An arginine on an exposed loop marked the binding site on the target, a thioredoxin family protein from Actinomycetes. Around it lay a stretch of accessible backbone, further loops, and a helix bearing both charged and hydrophobic side chains. An 87-residue minibinder was mutated against this site, with each trial built on the best design so far, called the parent. All structures and outcomes were computed by a predictive model, and none was measured.

Target sequence: MRGSDDTGRSDGDGGARSGLAAELGTELGERATLVQFSSAFCAPCRATRRVLDEVAAMVPGVTHVEIDAEARLDLVRRLGVERTPTVLVLDADGRVVRRAAGQPRKADVIAALGAAV

Starting binder sequence: PDDVRWRTLSSKVTENDDGKTATVTVTARATVTDDDGVTTTTVTITVTDVTEEDLLNGTALIVDVTINGKTRAVLLYNDKGTWRVRN

Co-folded model of the target and the binder:
Amino acid sequence: MRGSDDTGRSDGDGGARSGLAAELGTELGERATLVQFSSAFCAPCRATRRVLDEVAAMVPGVTHVEIDAEARLDLVRRLGVERTPTVLVLDADGRVVRRAAGQPRKADVIAALGAAV
Amino acid sequence: PDDVRWRTLSSKVTENDDGKTATVTVTARATVTDDDGVTTTTVTITVTDVTEEDLLNGTALIVDVTINGKTRAVLLYNDKGTWRVRN
Repeated sequence: MRGSDDTGRSDGDGGARSGLAAELGTELGERATLVQFSSAFCAPCRATRRVLDEVAAMVPGVTHVEIDAEARLDLVRRLGVERTPTVLVLDADGRVVRRAAGQPRKADVIAALGAAV
Repeated sequence: PDDVRWRTLSSKVTENDDGKTATVTVTARATVTDDDGVTTTTVTITVTDVTEEDLLNGTALIVDVTINGKTRAVLLYNDKGTWRVRN
């Protein structure tokens, strides 16, 4: 009996689902990725960085990636990001499972990770 | 590809009737440089659902603006009570 893994599934959508990580120019966390969109002169962005760094340090396999929204406005527009800071929670496959506009509370970030891992 | 430079001329914040949000209006001069040359226009940008948290100094809003038929995103930020445009 021949064991072929060619199931006829198209990998074209795989590129679209993993395309966000490539567009971000970053490696995904093994279990989840916390993506933060920030701008210059943004105190709530600095507070958000601190929260996300803390959460990523607490949970194995979670990384924090910060994107300069001013440098990536075309990406920001495509994603529907309307303010900084904005946080996206990505699962291991790079799919967005949660988003939060504005400065998040630490407890809300931890709860959102439960949807990703 | 074009290049747009912004100069903020004025801004206004008006409290909405819901007591929870405000309308931010920014008037700015856009100088567009493309393969055909340089054009200058005045643009008024309005955001109607700005929350109290958004009004905090340092929060930025990302808004679509159409100039010469081309839509692009710009960033509005609150600089010590004066809202400005940049990209």

In the starting complex, that arginine, target R83, formed a salt bridge with binder D54 and lay against binder L61. On either side of it, target E82 and T84 made backbone hydrogen bonds with binder I62 and A60, respectively. Along the target helix, binder D64 paired with R77 and binder R86 with E70, while binder I62, A73 and L75 supplied packing.

Trial 1 made T59V in a binder loop, where the threonine had only grazed target P44 and T84. Predicted affinity rose, and the mutation was carried forward. The valine rested against target R83, which binder I62 no longer packed against, and binder L75 gained contact with target S39. Exchanging a hydroxyl for a methyl probably offered a better partner for the aliphatic stem of the arginine.

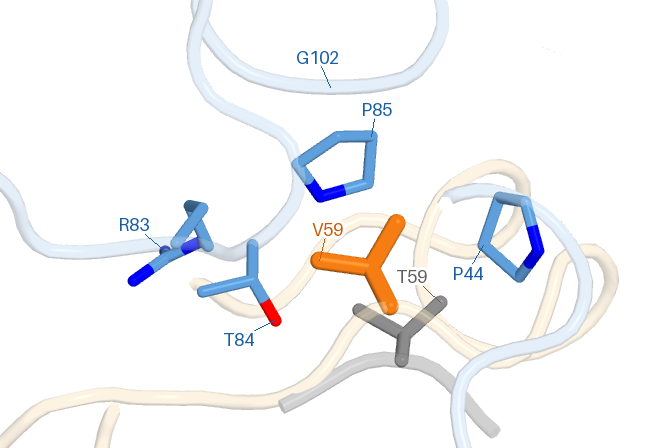
T59V beside target P44, R83, T84, P85 and G102, with the old side chain in gray, the new one in orange and target residues in blue. Each close-up shows one of several predicted models, with close polar atoms joined by dashes; the description keeps to bonds found in a majority of the models.

Trial 2 combined K12R + L61I. Binder K12, on strand 1, had no persistent contact with the target, whereas L61, on strand 4, leaned on target R83. The variant came out far behind in the prediction. R12 made no lasting contact either, and I61 only brushed target E82 and R83. Binder V59 lost its hold on R83, although I62 gained packing there and on target L73. The β-branched isoleucine may have fitted the arginine poorly, but it was not tested alone.

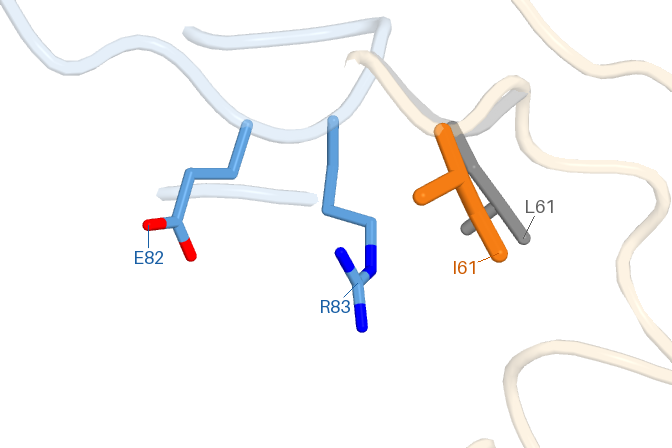
L61I with target E82 and R83.

Trial 3 reversed a charge on binder strand 1 with D3R, at a position with no regular target contact. The result was a predicted gain, and this design became the parent. R3 did not engage the target, and contacts disappeared between binder I62 and target V81 and between binder T71 and target R77. These changes did not explain the improvement.

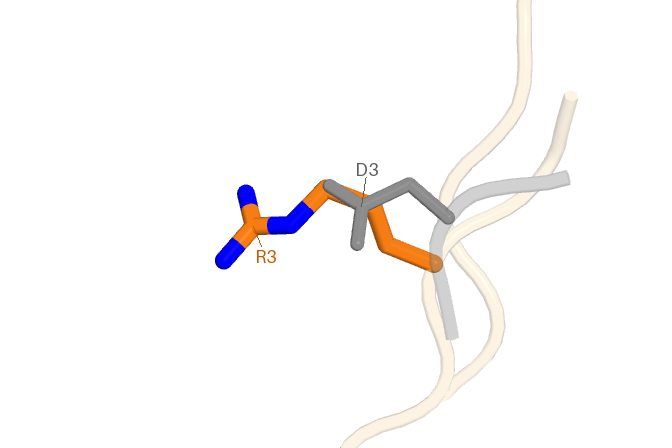
D3R, with no target residue near enough to be drawn.

Trial 4, D54H + D64E, altered the binder aspartates that formed salt bridges with target R83 and R77, respectively. Predicted affinity fell sharply. The model could not place the binder reliably, so no new contacts could be assigned. A mostly neutral histidine would be expected to forfeit the charge pairing with R83, and a longer glutamate might have misaligned the one with R77, but the two effects were not separated.

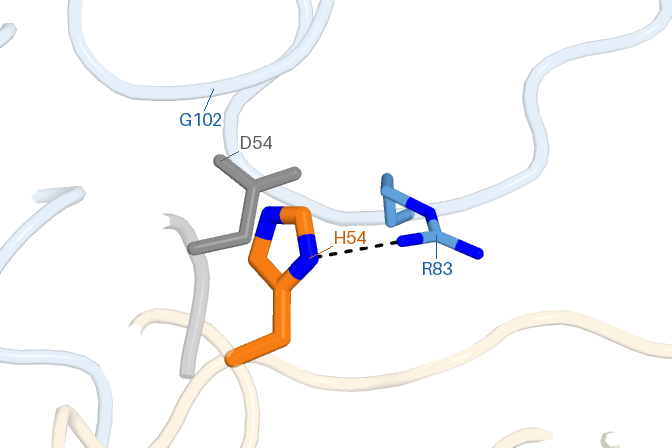
D54H with target R83 and G102.

Trial 5 introduced A60G + L75Q. Binder A60 had hydrogen-bonded to target T84 through the backbone, and L75, on strand 5, had sat against target S39 and E70. This was a much poorer predicted binder. G60 preserved the backbone pairing, but Q75 made only glancing contact with target S39, A40 and E70. Lost leucine packing, a more flexible loop, or both could have been responsible.

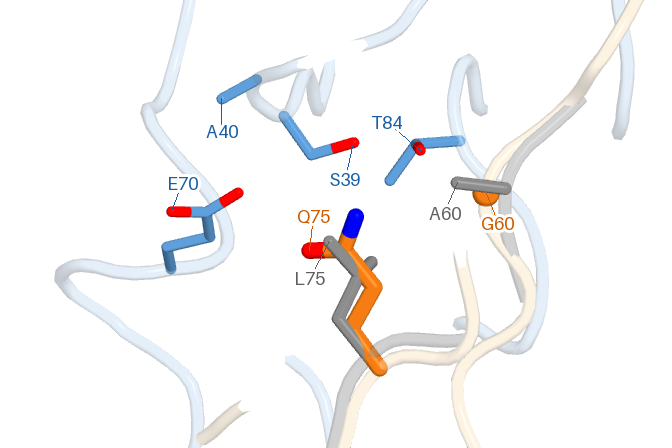
A60G + L75Q with target S39, A40, E70 and T84.

In trial 6, L61F put an aromatic ring in place of the binder leucine that lay on target R83. The variant came out behind in the prediction. F61 still packed against R83, and binder I62 added contacts with target L73 and R83, so no missing contact accounted for the loss. The larger, flat side chain may simply have matched this surface less well.

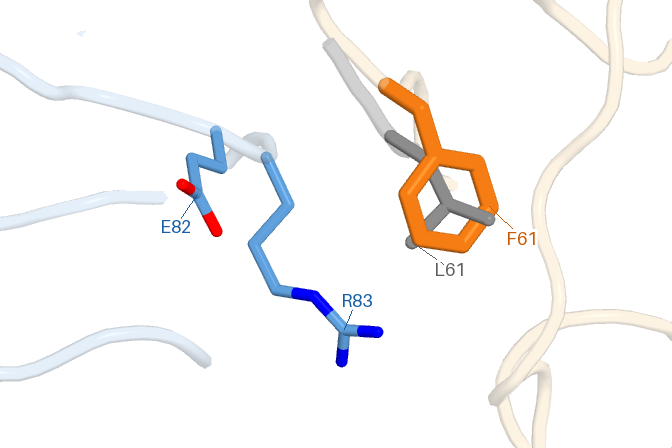
L61F next to target E82 and R83.

Trial 7 tested E53S + R86L. In the parent, binder E53 formed a salt bridge with target R105, while binder R86 paired with target E70 and touched F41. A large predicted loss followed. S53 had no stable partner, and L86 lay against E70 without complementing its charge. Binder L75 also left target S39, while I62 regained target V81. Removal of the salt bridges was the likely cause, though the share of each was unknown.

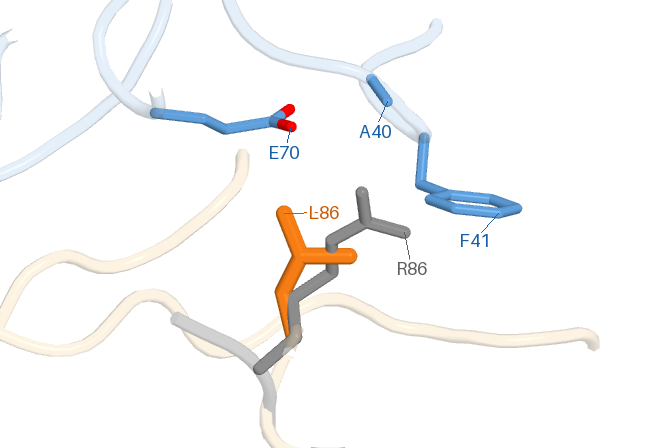
R86L with target A40, F41 and E70.

Trial 8 changed neighboring binder residues with A60T + L61N. The alanine had bonded to the backbone of target T84, and the leucine had covered R83. By the model, the variant was far less likely to bind. T60 kept the backbone bond and added packing and a hydrogen bond with target S39, while binder L75 traded S39 for target L73. N61 scarcely reached target E82 and R83. Losing the nonpolar cover on the arginine plausibly outweighed the new bond, although the threonine may have carried its own cost.

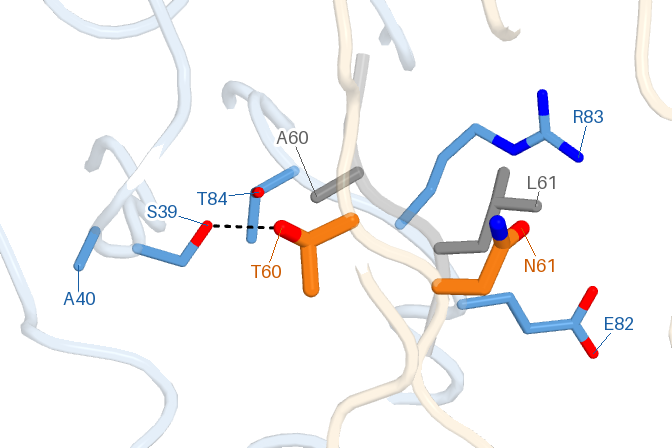
A60T + L61N with target S39, A40, E82, R83 and T84.

Trial 9 made I62Y on binder strand 4, where the isoleucine had packed against target V76 and E82 and paired with the E82 backbone. Predicted affinity dropped steeply, and no dependable binding arrangement emerged. Tyrosine was probably too large to fit between the target's helix and loop without disturbing the backbone pairing.

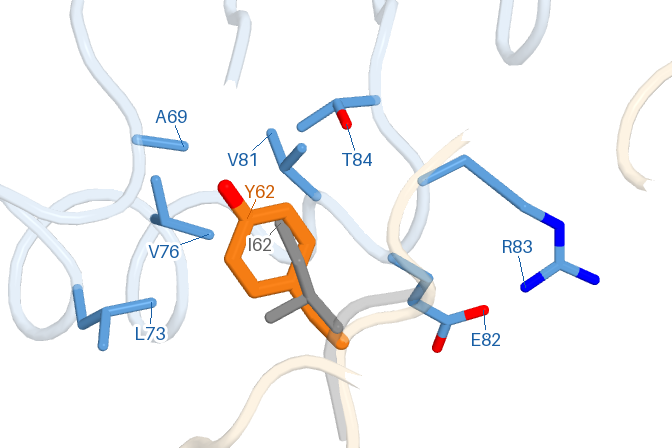
I62Y laid onto the parent's pose, with target A69, L73, V76, V81, E82, R83 and T84.

Trial 10, L61D + I62R, replaced the binder leucine on target R83 and the isoleucine on target V76 and E82. The design finished far behind the parent in the prediction, and its position on the target was uncertain. An aspartate near R83 might seem complementary, but charged groups pay heavily for shedding water at packed positions. That penalty could have applied to either mutation.

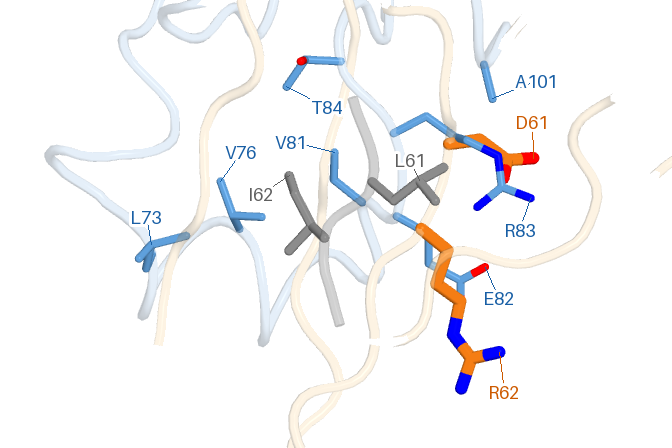
L61D + I62R laid onto the parent's pose, with target residues including L73, V76, V81, E82 and R83.

Trial 11 examined L61H, again at the binder leucine resting on target R83. The predicted loss was large. H61 only skimmed target E82 and R83, even as binder I62 picked up packing on target L73 and R83. Together with the milder loss for phenylalanine, this suggested that position 61 needed both a nonpolar surface and a shape able to lie along the arginine.

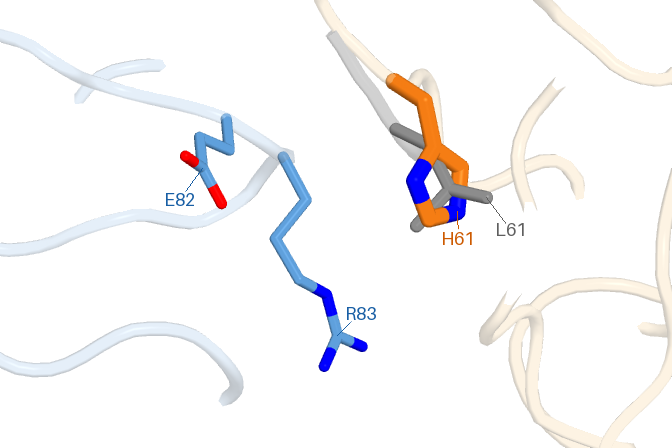
L61H beside target E82 and R83.

Trial 12 made R86Y on binder strand 6, replacing the arginine that touched target F41 and formed a salt bridge with E70. The model rated it much less likely to bind. Y86 packed against E70 with no charge pairing, and binder L75 lost target S39 while I62 gained V81. The pattern matched that of the R86L variant, implying that neutral bulk could not stand in for a positive charge here.

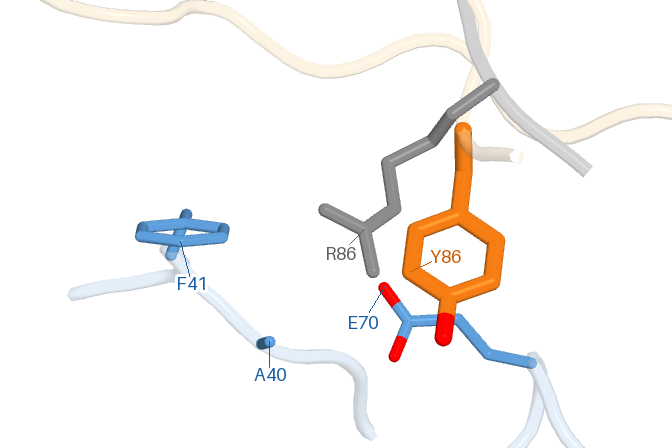
R86Y with target A40, F41 and E70.

Trial 13 paired N57M + L75K. N57, in the binder's helix, had contacted target P44, and binder L75 had contacted target S39 and E70. Predicted affinity fell a long way. The model settled on no trustworthy complex, leaving the cause open. Lysine might have reached toward E70, but it also put a charge where leucine had packed, and the methionine could have contributed as well.

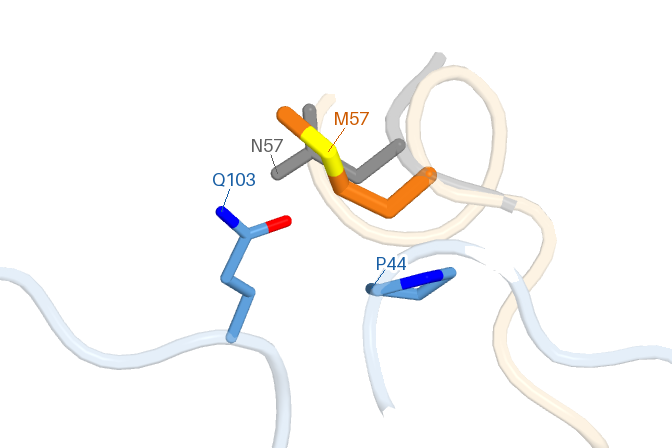
N57M laid onto the parent's pose, with target P44 and Q103.

Trial 14 introduced T14E + A60S. Binder T14, on strand 1, had no consistent target contact, and A60 held the backbone bond to target T84. The variant came out ahead in the prediction, and both mutations passed into the parent. E14 made no sustained contact, S60 retained the backbone bond, and binder I62 recovered its packing on target V81. A small polar residue may have suited the surroundings of target S39 and T84, but neither mutation could be credited alone.

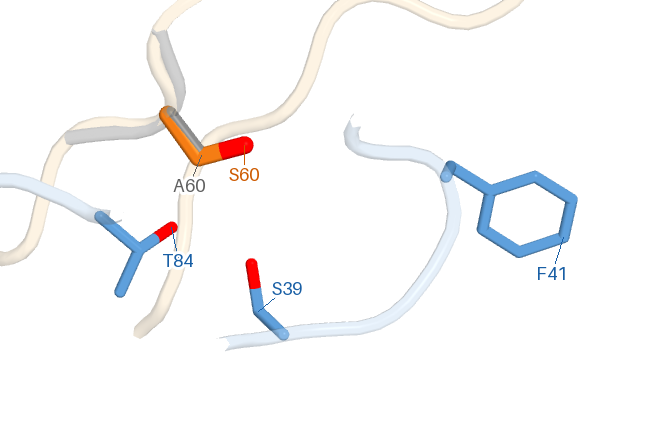
A60S with target S39, F41 and T84.

Trial 15 tested V59Y + N87M. Binder V59 had rested on target R83, and the terminal N87 had lightly touched target E70 and L73. The outcome was a far poorer predicted binder. Y59 spread over target P44, P85, G102 and Q103 and hydrogen-bonded to the Q103 backbone, binder S60 bonded to target S39, and M87 stayed peripheral. However, binder E53 lost its salt bridge to target R105, and L75 came away from target S39 and E70. The tyrosine may have gained its contacts by shifting the binder off established ones, although it was not tested separately.

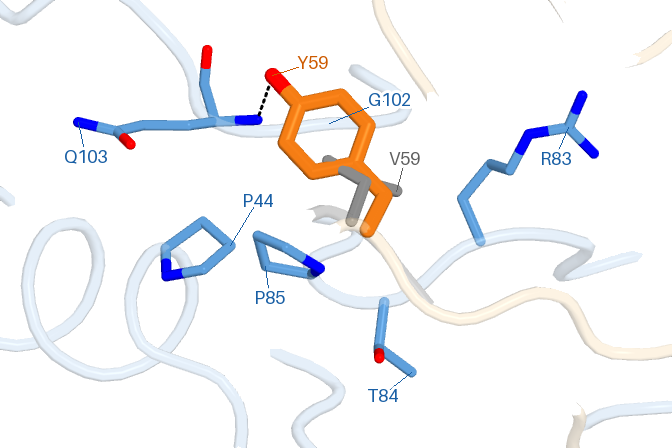
V59Y with target P44, R83, T84, P85, G102 and Q103.

In trial 16, G58D added a side chain to a binder loop residue that had only brushed target P44. Predicted affinity fell markedly. D58 remained marginal to the interface, and binder D49 gained a backbone hydrogen bond to target R83. Meanwhile, binder E53 lost its salt bridge to target R105, and binder I62 and R86 lost packing on target V81 and E70, respectively. Glycine possibly allowed a turn after the binder's helix that aspartate could not easily adopt.

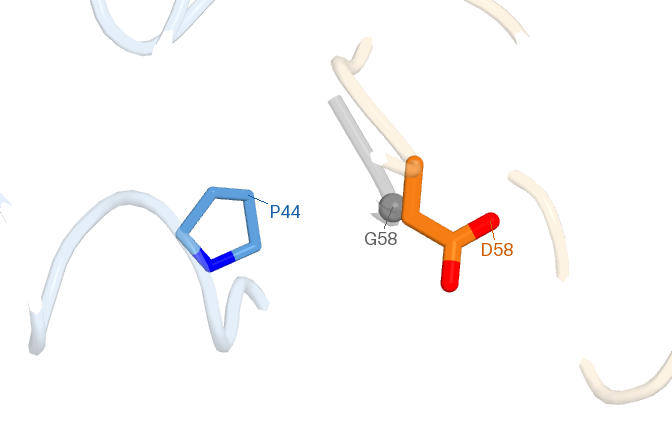
G58D with target P44.

Trial 17 made L75E at the binder leucine lying against target S39 and E70. It produced a large predicted loss, with no well-defined placement of the binder. A carboxylate here would probably have been partly buried and repelled by E70, besides giving up the leucine's nonpolar packing.

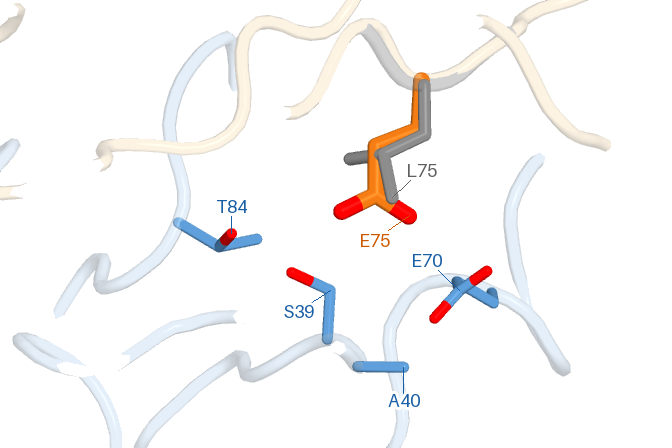
L75E laid onto the parent's pose, with target S39, A40, E70 and T84.

Trial 18 placed the opposite charge at the same contact with target S39 and E70, using L75K alone. This too ended far behind in the prediction, and the model again failed to dock the binder with confidence. Since both charges fared badly, as had the glutamine-containing variant, the position appeared to need hydrophobic packing more than a charge partner for E70.

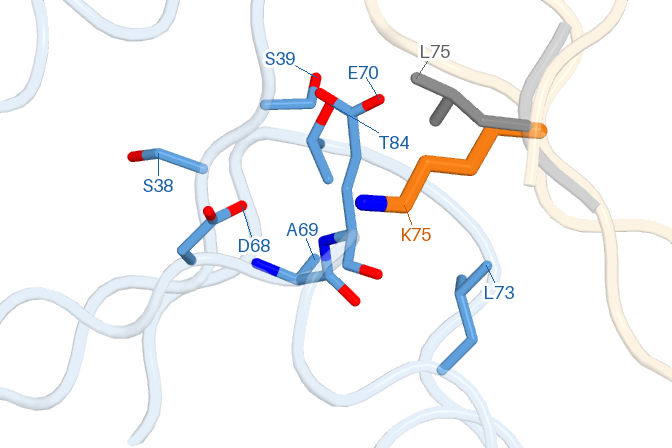
L75K laid onto the parent's pose, with target S38, S39, D68, A69, E70, L73 and T84.

Trial 19 combined V50Y + S60V in the binder's loops. V50 had made slight contact with target R83, and S60 had paired with the T84 backbone. Predicted affinity fell, and the parent was retained. Y50 hydrogen-bonded to target E82 and packed against R83, while V60 kept the backbone bond and reached target F41 and C42. Binder G58, I62 and L75 gained contacts with target A43, R83 and L73, respectively. In exchange, binder E53, L61 and L75 lost theirs with target R105, R83 and S39, which suggested that the added contacts were worth less than those displaced.

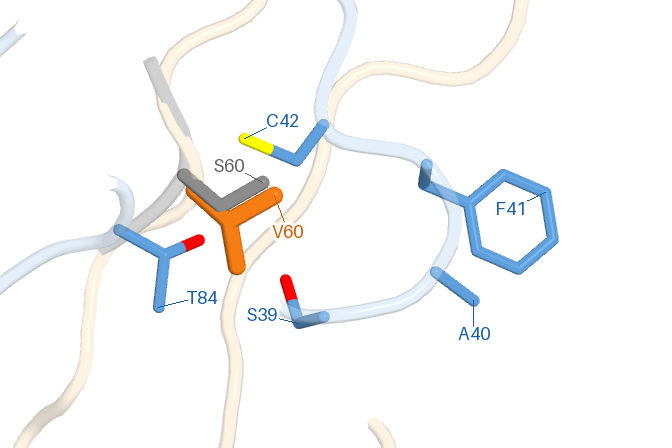
S60V with target S39, A40, F41, C42 and T84.

The best design overall came from trial 14 and carried D3R + T14E + T59V + A60S. It was a far better predicted binder than the starting design, and its interface was modelled with confidence.

Final binder sequence: PDRVRWRTLSSKVEENDDGKTATVTVTARATVTDDDGVTTTTVTITVTDVTEEDLLNGVSLIVDVTINGKTRAVLLYNDKGTWRVRN

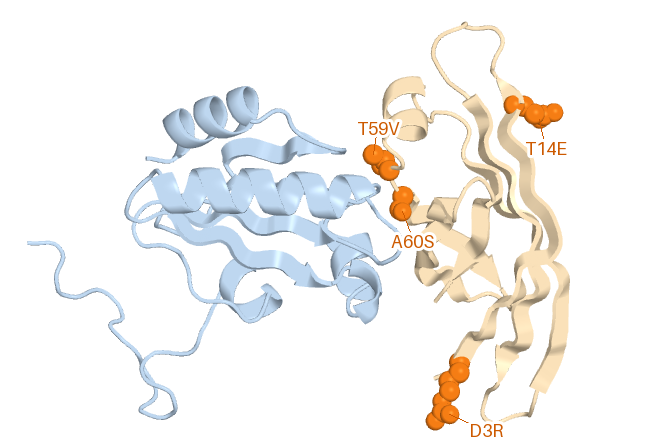
The whole final complex, with the target in pale blue, the binder in pale orange and the side chains that differ from the start as orange spheres.

Taken together, the predictions favored a binder that surrounded target R83, with acidic D49 and D54 meeting its charge and aliphatic V59 and L61 packing against it. Backbone hydrogen bonds from binder positions 60 and 62 to target T84 and E82 flanked this contact. The best designs had a small alanine or serine at 60, and an isoleucine at 62 that fitted against target V76 and V81. Binder L75 provided nonpolar packing on target S39 and E70, supported by binder A73 on target L73 and R77 and by binder Y77 on target F41. Around this core, binder E53, D64 and R86 supplied charges complementary to target R105, R77 and E70, although only R86 was tested alone.

The predictions disfavored polar or charged replacements at binder positions 61 and 75, aromatic rings at 61 and 62, a neutral residue at 86, and aspartate in place of G58. Variants with tyrosine at 50 or 59 also fell behind despite their new contacts. By the model, this target was best served by compact side chains that preserved the backbone pairing, the aliphatic packing and the surrounding salt bridges together.